User: The target is the probable acrEF/envCD operon repressor from Escherichia coli O157:H7. Where does this 74-residue minibinder sit on it?

Target: MAKRTKAEALKTRQELIETAIAQFAQHGVSKTTLNDIADAANVTRGAIYWHFENKTQLFNEMWLQQPSLRELIQEHLTAGLEHDPFQQLREKLIVGLQYIAKIPRQQALLKILYHKCEFNDEMLAEGVIREKMGFNPQTLREVLQACQQQGCVANNLDLDVVMIIIDGAFSGIVQNWLMNMAGYDLYKQAPALVDNVLRMFMPDENITKLIHQTNELSVM

Starting binder: MTIEELIEDAEETVEKVVKTLKLIVKLLKNGDDEDIEDAKEVLEVMRDFLEKYIEEFFEDLEELIEEIEEELEQ

Predicted starting complex, target first:
């Protein structure tokens, strides 16, 4: 059946994409040619043209086929947390960092995104790639709104600002870790990193409780 | 395989062949020995792919003919 020949070609095409990911992560997108990818994959220079017209087509397909981080971690998330949006958020952030810490392919893709690519107008938009590799803004806002409604995130905070801080903190953590992965154990540190970032958004109830405790002692 | 699936499959294959032939024209117009050799290799890969694809396509046609013949006998 015609599907067998196309399936074999798709397998070869996917092997070229995986080779390209490794080459881009090591040498950079601009310094890697289709011919470099062909050589690394043990195919001829001409044969790679059957699969890809140019490097930009390969680059774009690499990202378009990539599942979102949320899809990739779904099986590692605790079921039944709909009533606890703060723990839901906390777990997604921790598991997301832990997935990145353990999965070399994800590490390579993030190295390309953060350190090895200068984006141009022909490439898939950087924003689309960043959303796939990180937070969906609307989903994050909805969870944060639910956290405010339940008193887990302070009600006086502008959620646009909170989202900017969360994105900046976790992208920065990942970017810096990728530059020196032997520097610390991201997997083990993920809970502490997440908890310290999320603490910035907790209600100021400790100050309120201290004020109430002081007033109660005065009345006694 | 349904006829609708066969149509989609053929359309994708023809599009890939046309794009590849256009790329080959560009390589031959550049005219240096390396580009000419690349064009030759792409033509050889495309020929080998199409030979197998057409053989499998004929198999699919035979299956469809048999299915129609069975339906007409009912």
């Amino acid at each position: 059946m015609a599907k067998r020949t196309k399936a074999e070609a798709l397998k070869t095409r996917q092997e070229l994409i995986e080779t390209a990911i490794a080459q881009f992560a090591q040498h950079g997108v601009s310094k890697t040619t289709l011919n470099d990818i062909a050589d690394a994959a043990n195919v001829t220079r001409g044969a790679i043209y059957w699969h890809f017209e140019n490097k930009t087509q390969l680059f774009n397909e690499m990202w378009l086929q990539q599942p979102s981080l949320r899809e990739l971690i779904q099986e590692h998330l605790t079921a039944g947390l709909e009533h606890d949006p703060f723990q839901q958020l906390r777990e997604k952030l921790i598991v997301g960092l832990q997935y990145i810490a353990k999965i070399p392919r994800q590490q390579a893709l993030l190295k390309i995104l953060y350190h090895k690519c200068e984006f141009n107008d022909e490439m898939l938009a950087e924003g689309v790639i960043r959303e796939k590799m990180g937070f969906n803004p609307q989903t994050l806002r909805e969870v944060l709104q639910a956290c405010q409604q339940q008193g887990c995130v302070a009600n006086n905070l502008d959620l646009d600002v909170v989202m900017i801080i969360i994105d900046g903190a976790f992208s920065g953590i990942v970017q810096n870790w990728l530059m020196n992965m032997a520097g610390y154990d991201l997997y083990k540190q993920a809970p502490a990193l997440v908890d310290n970032v999320l603490r910035m958004f907790m209600p100021d109830e400790n100050i309120t409780k201290l004020i109430h405790q002081t007033n109660e002692l005065s009345v006694m | 395989m349904t006829i609708e699936e066969l149509i989609e499959d053929a359309e994708e294959t023809v599009e890939k062949v046309v794009k590849t032939l256009k790329l080959i024209v560009k390589l031959l117009k550049n005219g240096d020995d390396e580009d000419i050799e690349d064009a030759k290799e792409v033509l050889e890969v495309m020929r080998d792919f199409l030979e197998k694809y057409i053989e499998e396509f004929f198999e699919d046609l035979e299956e469809l003919i048999e299915e129609i013949e069975e339906e007409l006998e009912q």

Expert: Its two helices cover the target's basic N-terminal stretch, around Thr5 and Lys6, and a patch from Arg45 to Glu53 that includes the aromatics Tyr49 and Trp50. However believable, these structures and binding effects are computed, not measured.

User: Each mutant builds on the best design so far, the parent sequence. What about swapping binder Met1 to Glu, Val42 to Tyr and Glu59 to Tyr?

Expert: Predicted binding is greatly reduced, with no reliable placement of the binder. Val42 lies against target Gly46 and Tyr49, where tyrosine may be too bulky, but the other swaps also alter residues touching target Lys3 and Arg4.

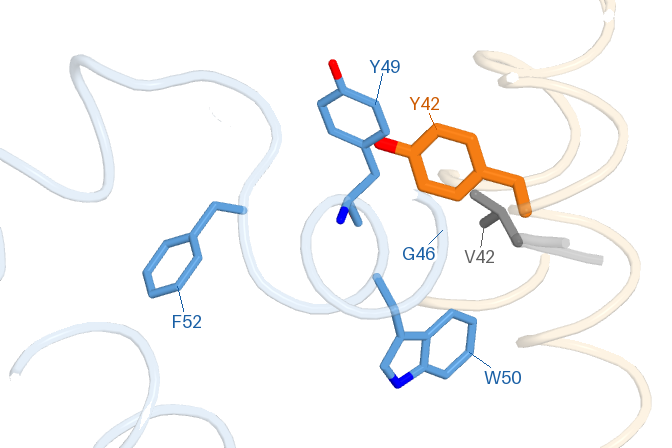
Binder Val42 to Tyr, old side chain gray and new orange, with target Gly46, Tyr49 and Trp50 in blue. Dashes in these pictures mark polar contacts in a single prediction; the text counts only contacts that most of the models share.

User: Glu41 to Ser, Val45 to Phe, Phe49 to Tyr and Glu56 to Asp?

Expert: These are expected to help slightly, and this mutant becomes the parent sequence. On helix 2, Phe45 covers target Gly46 as well as Ala47 and Trp50. Ser41 keeps a hydrogen bond to the target's Gly46 backbone, while binder Tyr49 loses target Lys6. The shorter Asp56 still bonds to target Thr5 but gives up Arg4. Broader packing may outweigh those losses.

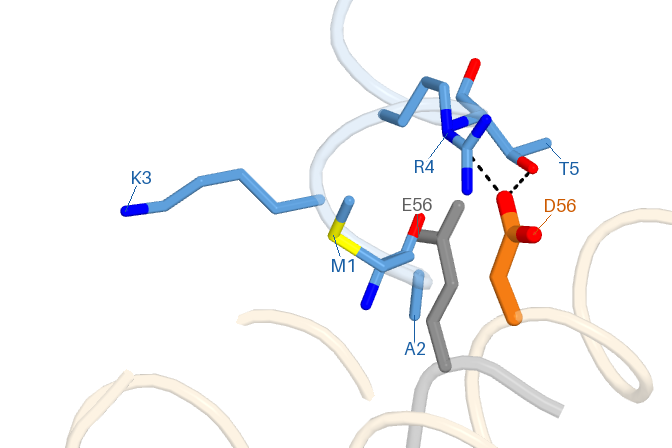
Glu56 to Asp beside target Met1 through Thr5.

User: Val14 to Arg?

Expert: Predicted binding is essentially unchanged, so valine stays. Neither side chain at this helix 1 position steadily touches the target.

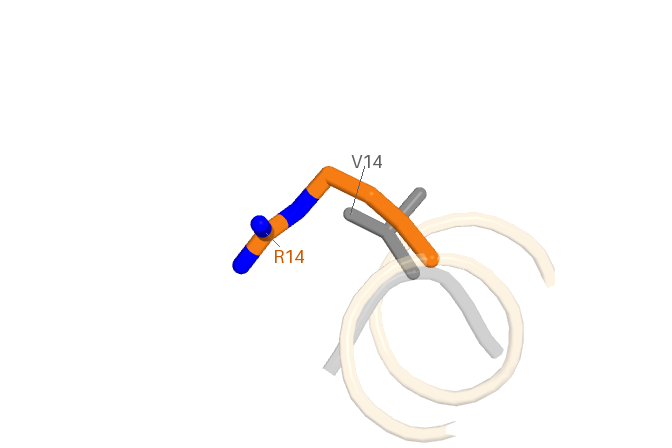
Val14 to Arg, with no target residue nearby.

User: Lys26 to Arg and Lys52 to Glu?

Expert: This mutant is less likely to bind, by the model. Both lysines' salt bridges disappear, to target Glu53 and Glu8 respectively. Placing an acid near Glu8 is a plausible cost.

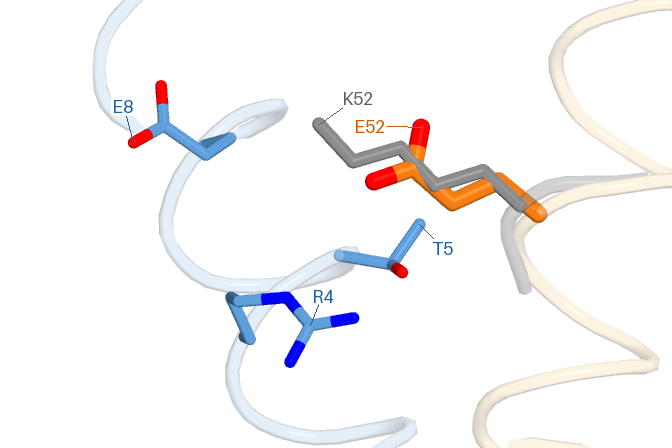
Lys52 to Glu near target Arg4, Thr5 and Glu8.

User: Val42 to Ile, Phe45 to Ala, Tyr49 to Phe and Asp56 to Glu?

Expert: Together they are expected to hurt. Ala45 reaches target Trp50 but no longer Gly46 or Ala47. Glu56 regains its salt bridge with target Arg4, which apparently cannot offset the other changes.

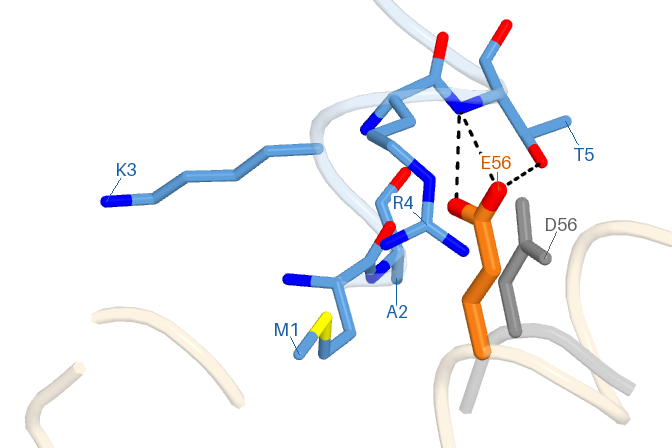
Asp56 to Glu beside target Met1 through Thr5.

User: Lys16 to Gln, Val17 to Thr and Tyr53 to Glu?

Expert: Predicted binding is improved, and all three carry forward. Neutral Gln16 removes a positive charge near target Arg13 and hydrogen-bonds to the target's Trp50 backbone. Binder Glu53 forms a salt bridge with target Lys6, which also gains hydrogen bonds from binder Asp9 and Thr13. Position 17 remains peripheral. Better charge matching may explain the gain.

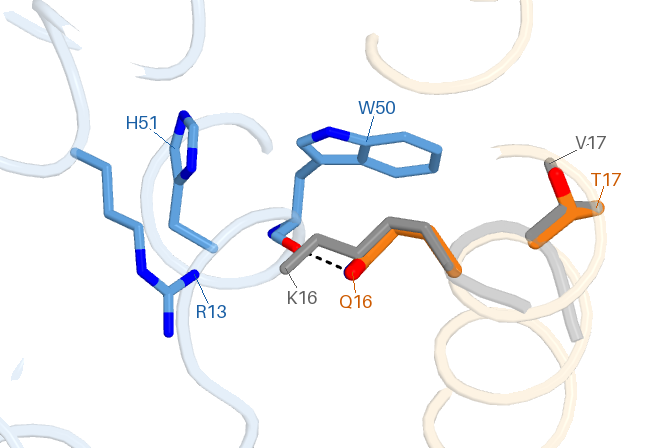
Lys16 to Gln and Val17 to Thr near target Arg13, Trp50 and His51.

User: Asp38 to Asn?

Expert: The swap is expected to hurt. Asparagine still rests against target Tyr49, but target Arg45 loses its salt bridges to both this position and binder Glu34, probably with too little compensation.

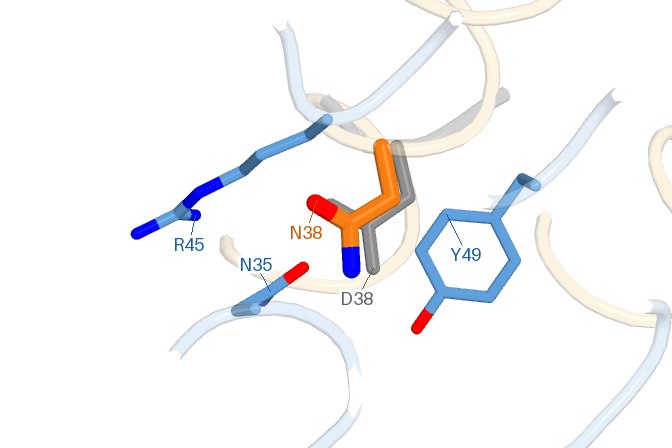
Asp38 to Asn among target Asn35, Arg45 and Tyr49.

User: Binder Glu53 to Trp?

Expert: Little changes in predicted binding, and glutamate stays. Tryptophan only grazes target Thr5 and forfeits the bridge to Lys6, suggesting that this bridge is dispensable.

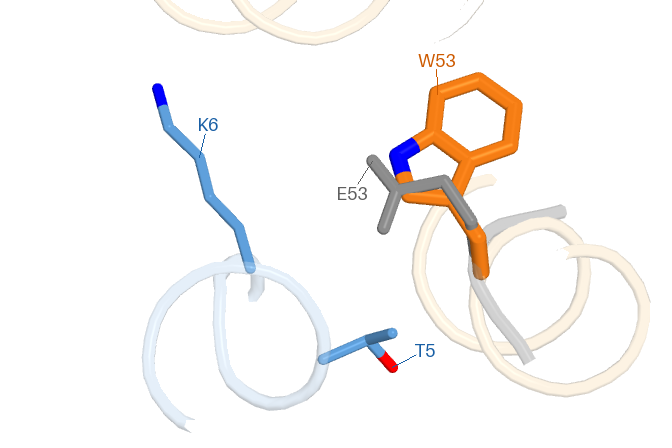
Binder Glu53 to Trp near target Thr5 and Lys6.

User: Val18 to Ile, Lys52 to Glu and Phe58 to Gln?

Expert: Predicted binding is reduced. Position 52 trades packing against target Thr5 for a like charge near Glu8. Repulsion is the likeliest cause, since positions 18 and 58 make no lasting target contact.

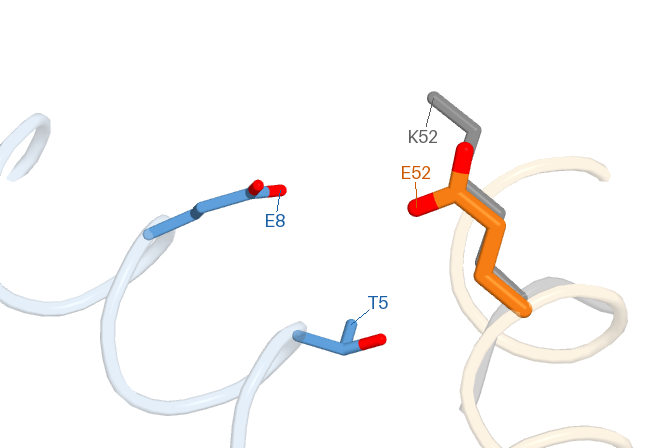
Lys52 to Glu near target Thr5 and Glu8.

User: Lys19 to Arg, Asp38 to Asn and Val42 to Thr?

Expert: By the model, this mutant is more likely to bind, and it becomes the parent sequence. Asn38 again loses the bridge to target Arg45, but now hydrogen-bonds to target Asn35 and Tyr49. Thr42, similar in size to valine, stays against that tyrosine, and Arg19 brushes target Glu53 and Gln57. Since Asn38 alone is unfavorable, its effect seems to depend on the accompanying swaps.

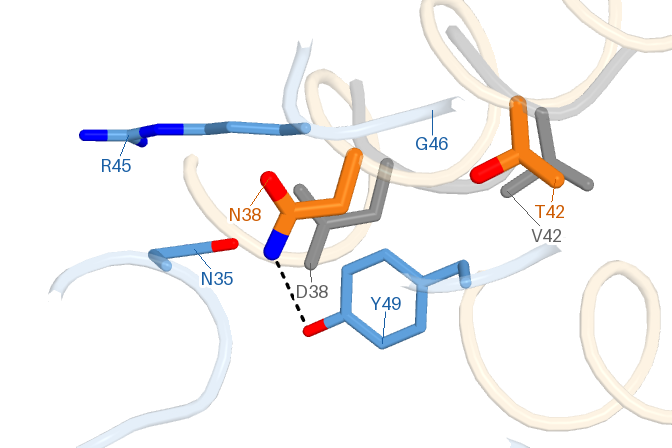
Asp38 to Asn and Val42 to Thr with target Asn35, Arg45, Gly46 and Tyr49.

User: Lys26 to Arg and Leu27 to Phe?

Expert: Predicted binding is slightly improved, so both are kept. Two helix 1 positions without steady contacts in the parent sequence now engage: Arg26 pairs with target Glu53, and Phe27 lies against target Tyr49. Either the charge pair or the aromatic packing could contribute.

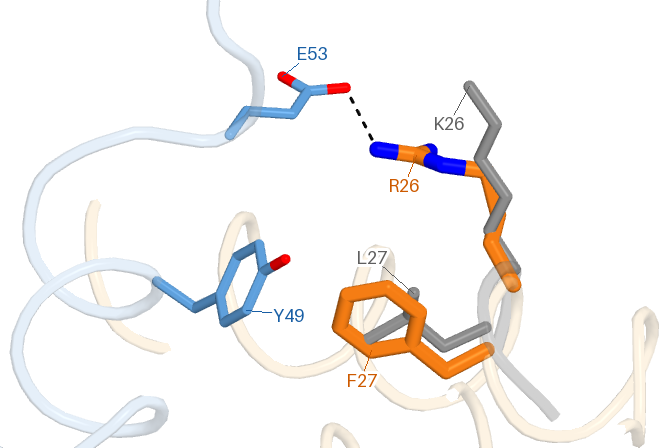
Lys26 to Arg and Leu27 to Phe facing target Tyr49 and Glu53.

User: Arg19 to Asn?

Expert: It is expected to make little difference, and arginine stays. Only glancing contacts with target Trp50, His51 and Glu53 are lost.

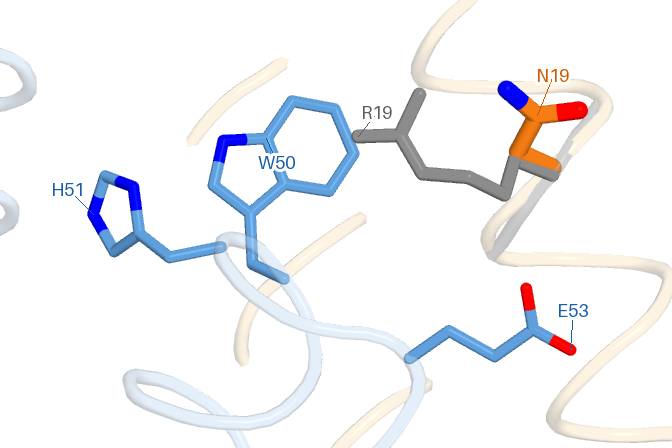
Arg19 to Asn near target Trp50, His51 and Glu53.

User: Glu12 to Arg and Leu50 to Ile?

Expert: This mutant is far less likely to bind, by the model. Glu12's salt bridge with target Lys6 gives way to two positive charges side by side. That repulsion probably dominates, though binder position 50 also loses a faint contact with target Trp50.

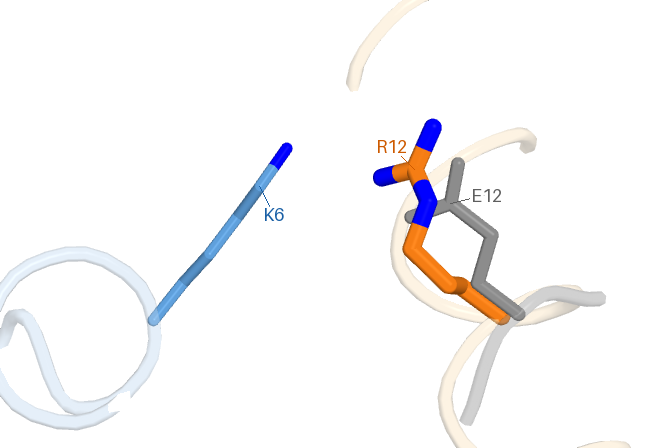
Glu12 to Arg beside target Lys6.

User: Gln16 to Lys, Arg19 to Lys and Ser41 to Ala?

Expert: Predicted binding is about unchanged, so the parent sequence stands. Lys16 brings positive charge back near target Arg13 but keeps the Trp50 backbone bond. Ala41 loses the hydrogen bond to target Gly46, and position 19 stays marginal. Neither the added charge nor the lost bond appears decisive here.

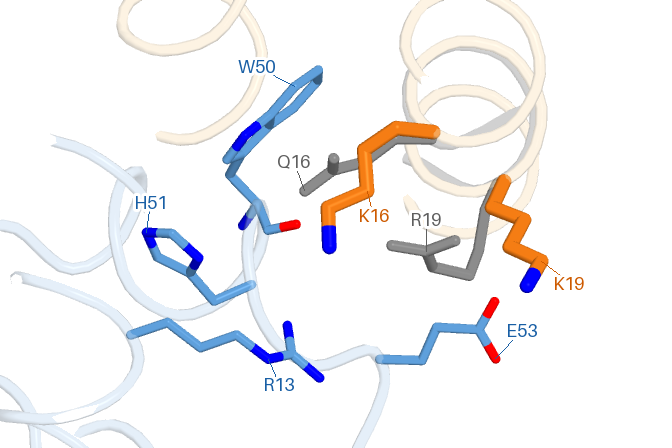
Gln16 to Lys and Arg19 to Lys with target Arg13, Trp50, His51 and Glu53.

User: Phe58 to Gln?

Expert: This is expected to help, and it carries forward. Neither residue steadily touches the target, so direct contacts don't explain it, although binder Asp9 and Glu53 now nestle against target Lys6. This casts more suspicion on Glu52 in the earlier mutant containing Gln58.

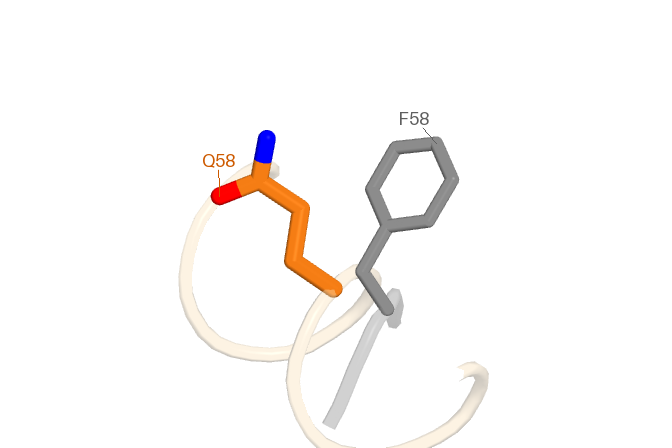
Phe58 to Gln, with no target residue nearby.

User: Arg19 to Lys?

Expert: The model finds binding about equally likely, and arginine stays. Lysine loses the contact with target Glu53, again suggesting a tolerant position.

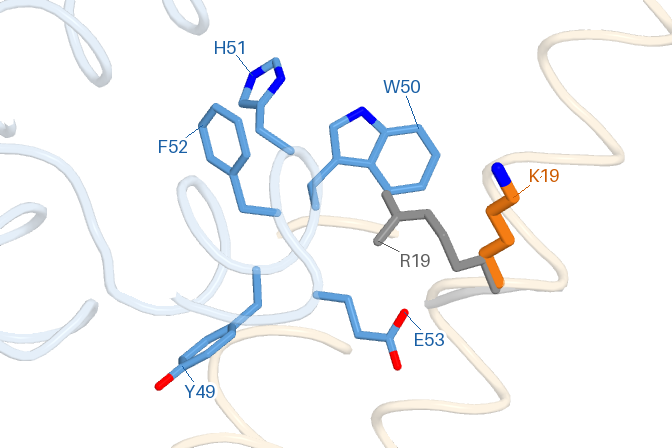
Arg19 to Lys near target Tyr49 through Glu53.

User: Gln16 to Tyr, Arg19 to Tyr, Asn38 to Phe and Met46 to Tyr?

Expert: These are expected to hurt badly, and no dependable binding arrangement emerges. In the parent sequence, Gln16 and Met46 touch target Trp50, and Asn38 hydrogen-bonds to target Asn35 and Arg45. Large rings may crowd this patch and break those bonds, but no single swap can be blamed.

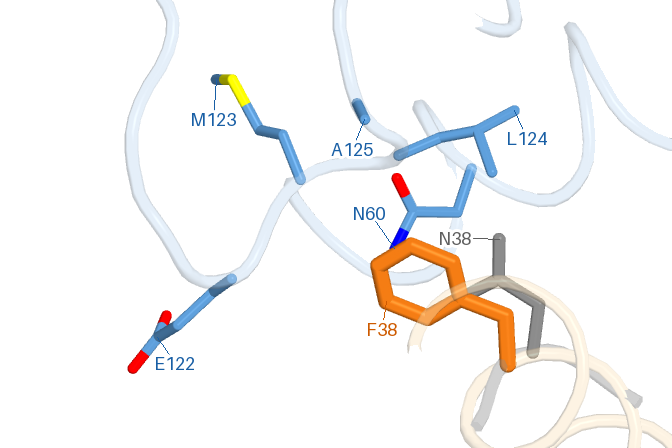
Asn38 to Phe, with the old binder overlaid on the new pose, near target Asn60 and Glu122 through Ala125.

User: Which design is best overall?

Expert: The parent sequence left after Phe58 to Gln, with a confidently modelled interface and predicted binding far better than at the start.

Final binder: MTIEELIEDAEETVEQTVRTLKLIVRFLKNGDDEDIENAKSTLEFMRDYLEKEIEDFQEDLEELIEEIEEELEQ

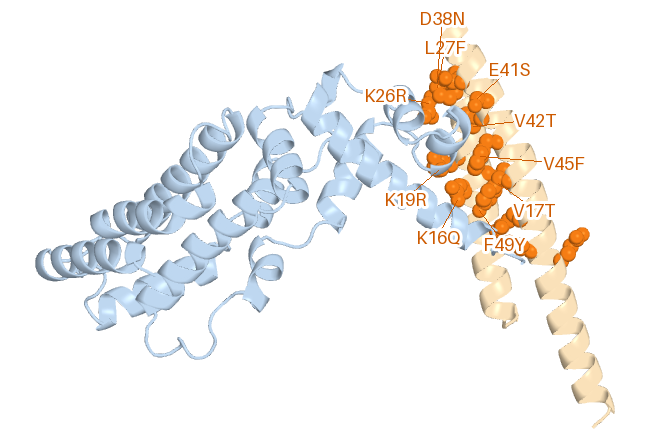
The final complex, target pale blue and binder pale orange, with side chains changed from the start as orange spheres.

User: What does this target want from a binder?

Expert: The predictions favor aromatic and hydrophobic cover for the target's Gly46 to Trp50 patch: binder Phe45, Met46 and Tyr49 around target Trp50, and binder Leu23 and Phe27 against target Tyr49. They favor acids around target Lys6, probably Glu12 above all, supported by Asp9, while binder Glu53 is replaceable. Polar Gln16, Asn38 and Asp56 supply hydrogen bonds, and Arg26 meets target Glu53. Most of these choices arrive in groups or are present from the start, so their individual value is uncertain. Gln58 is favored on its own, despite lying outside the interface.

The predictions argue against a positive charge at binder position 12, an acid at 52, a tiny side chain at 45, and mutants that load rings onto 16, 38, 42 or 46.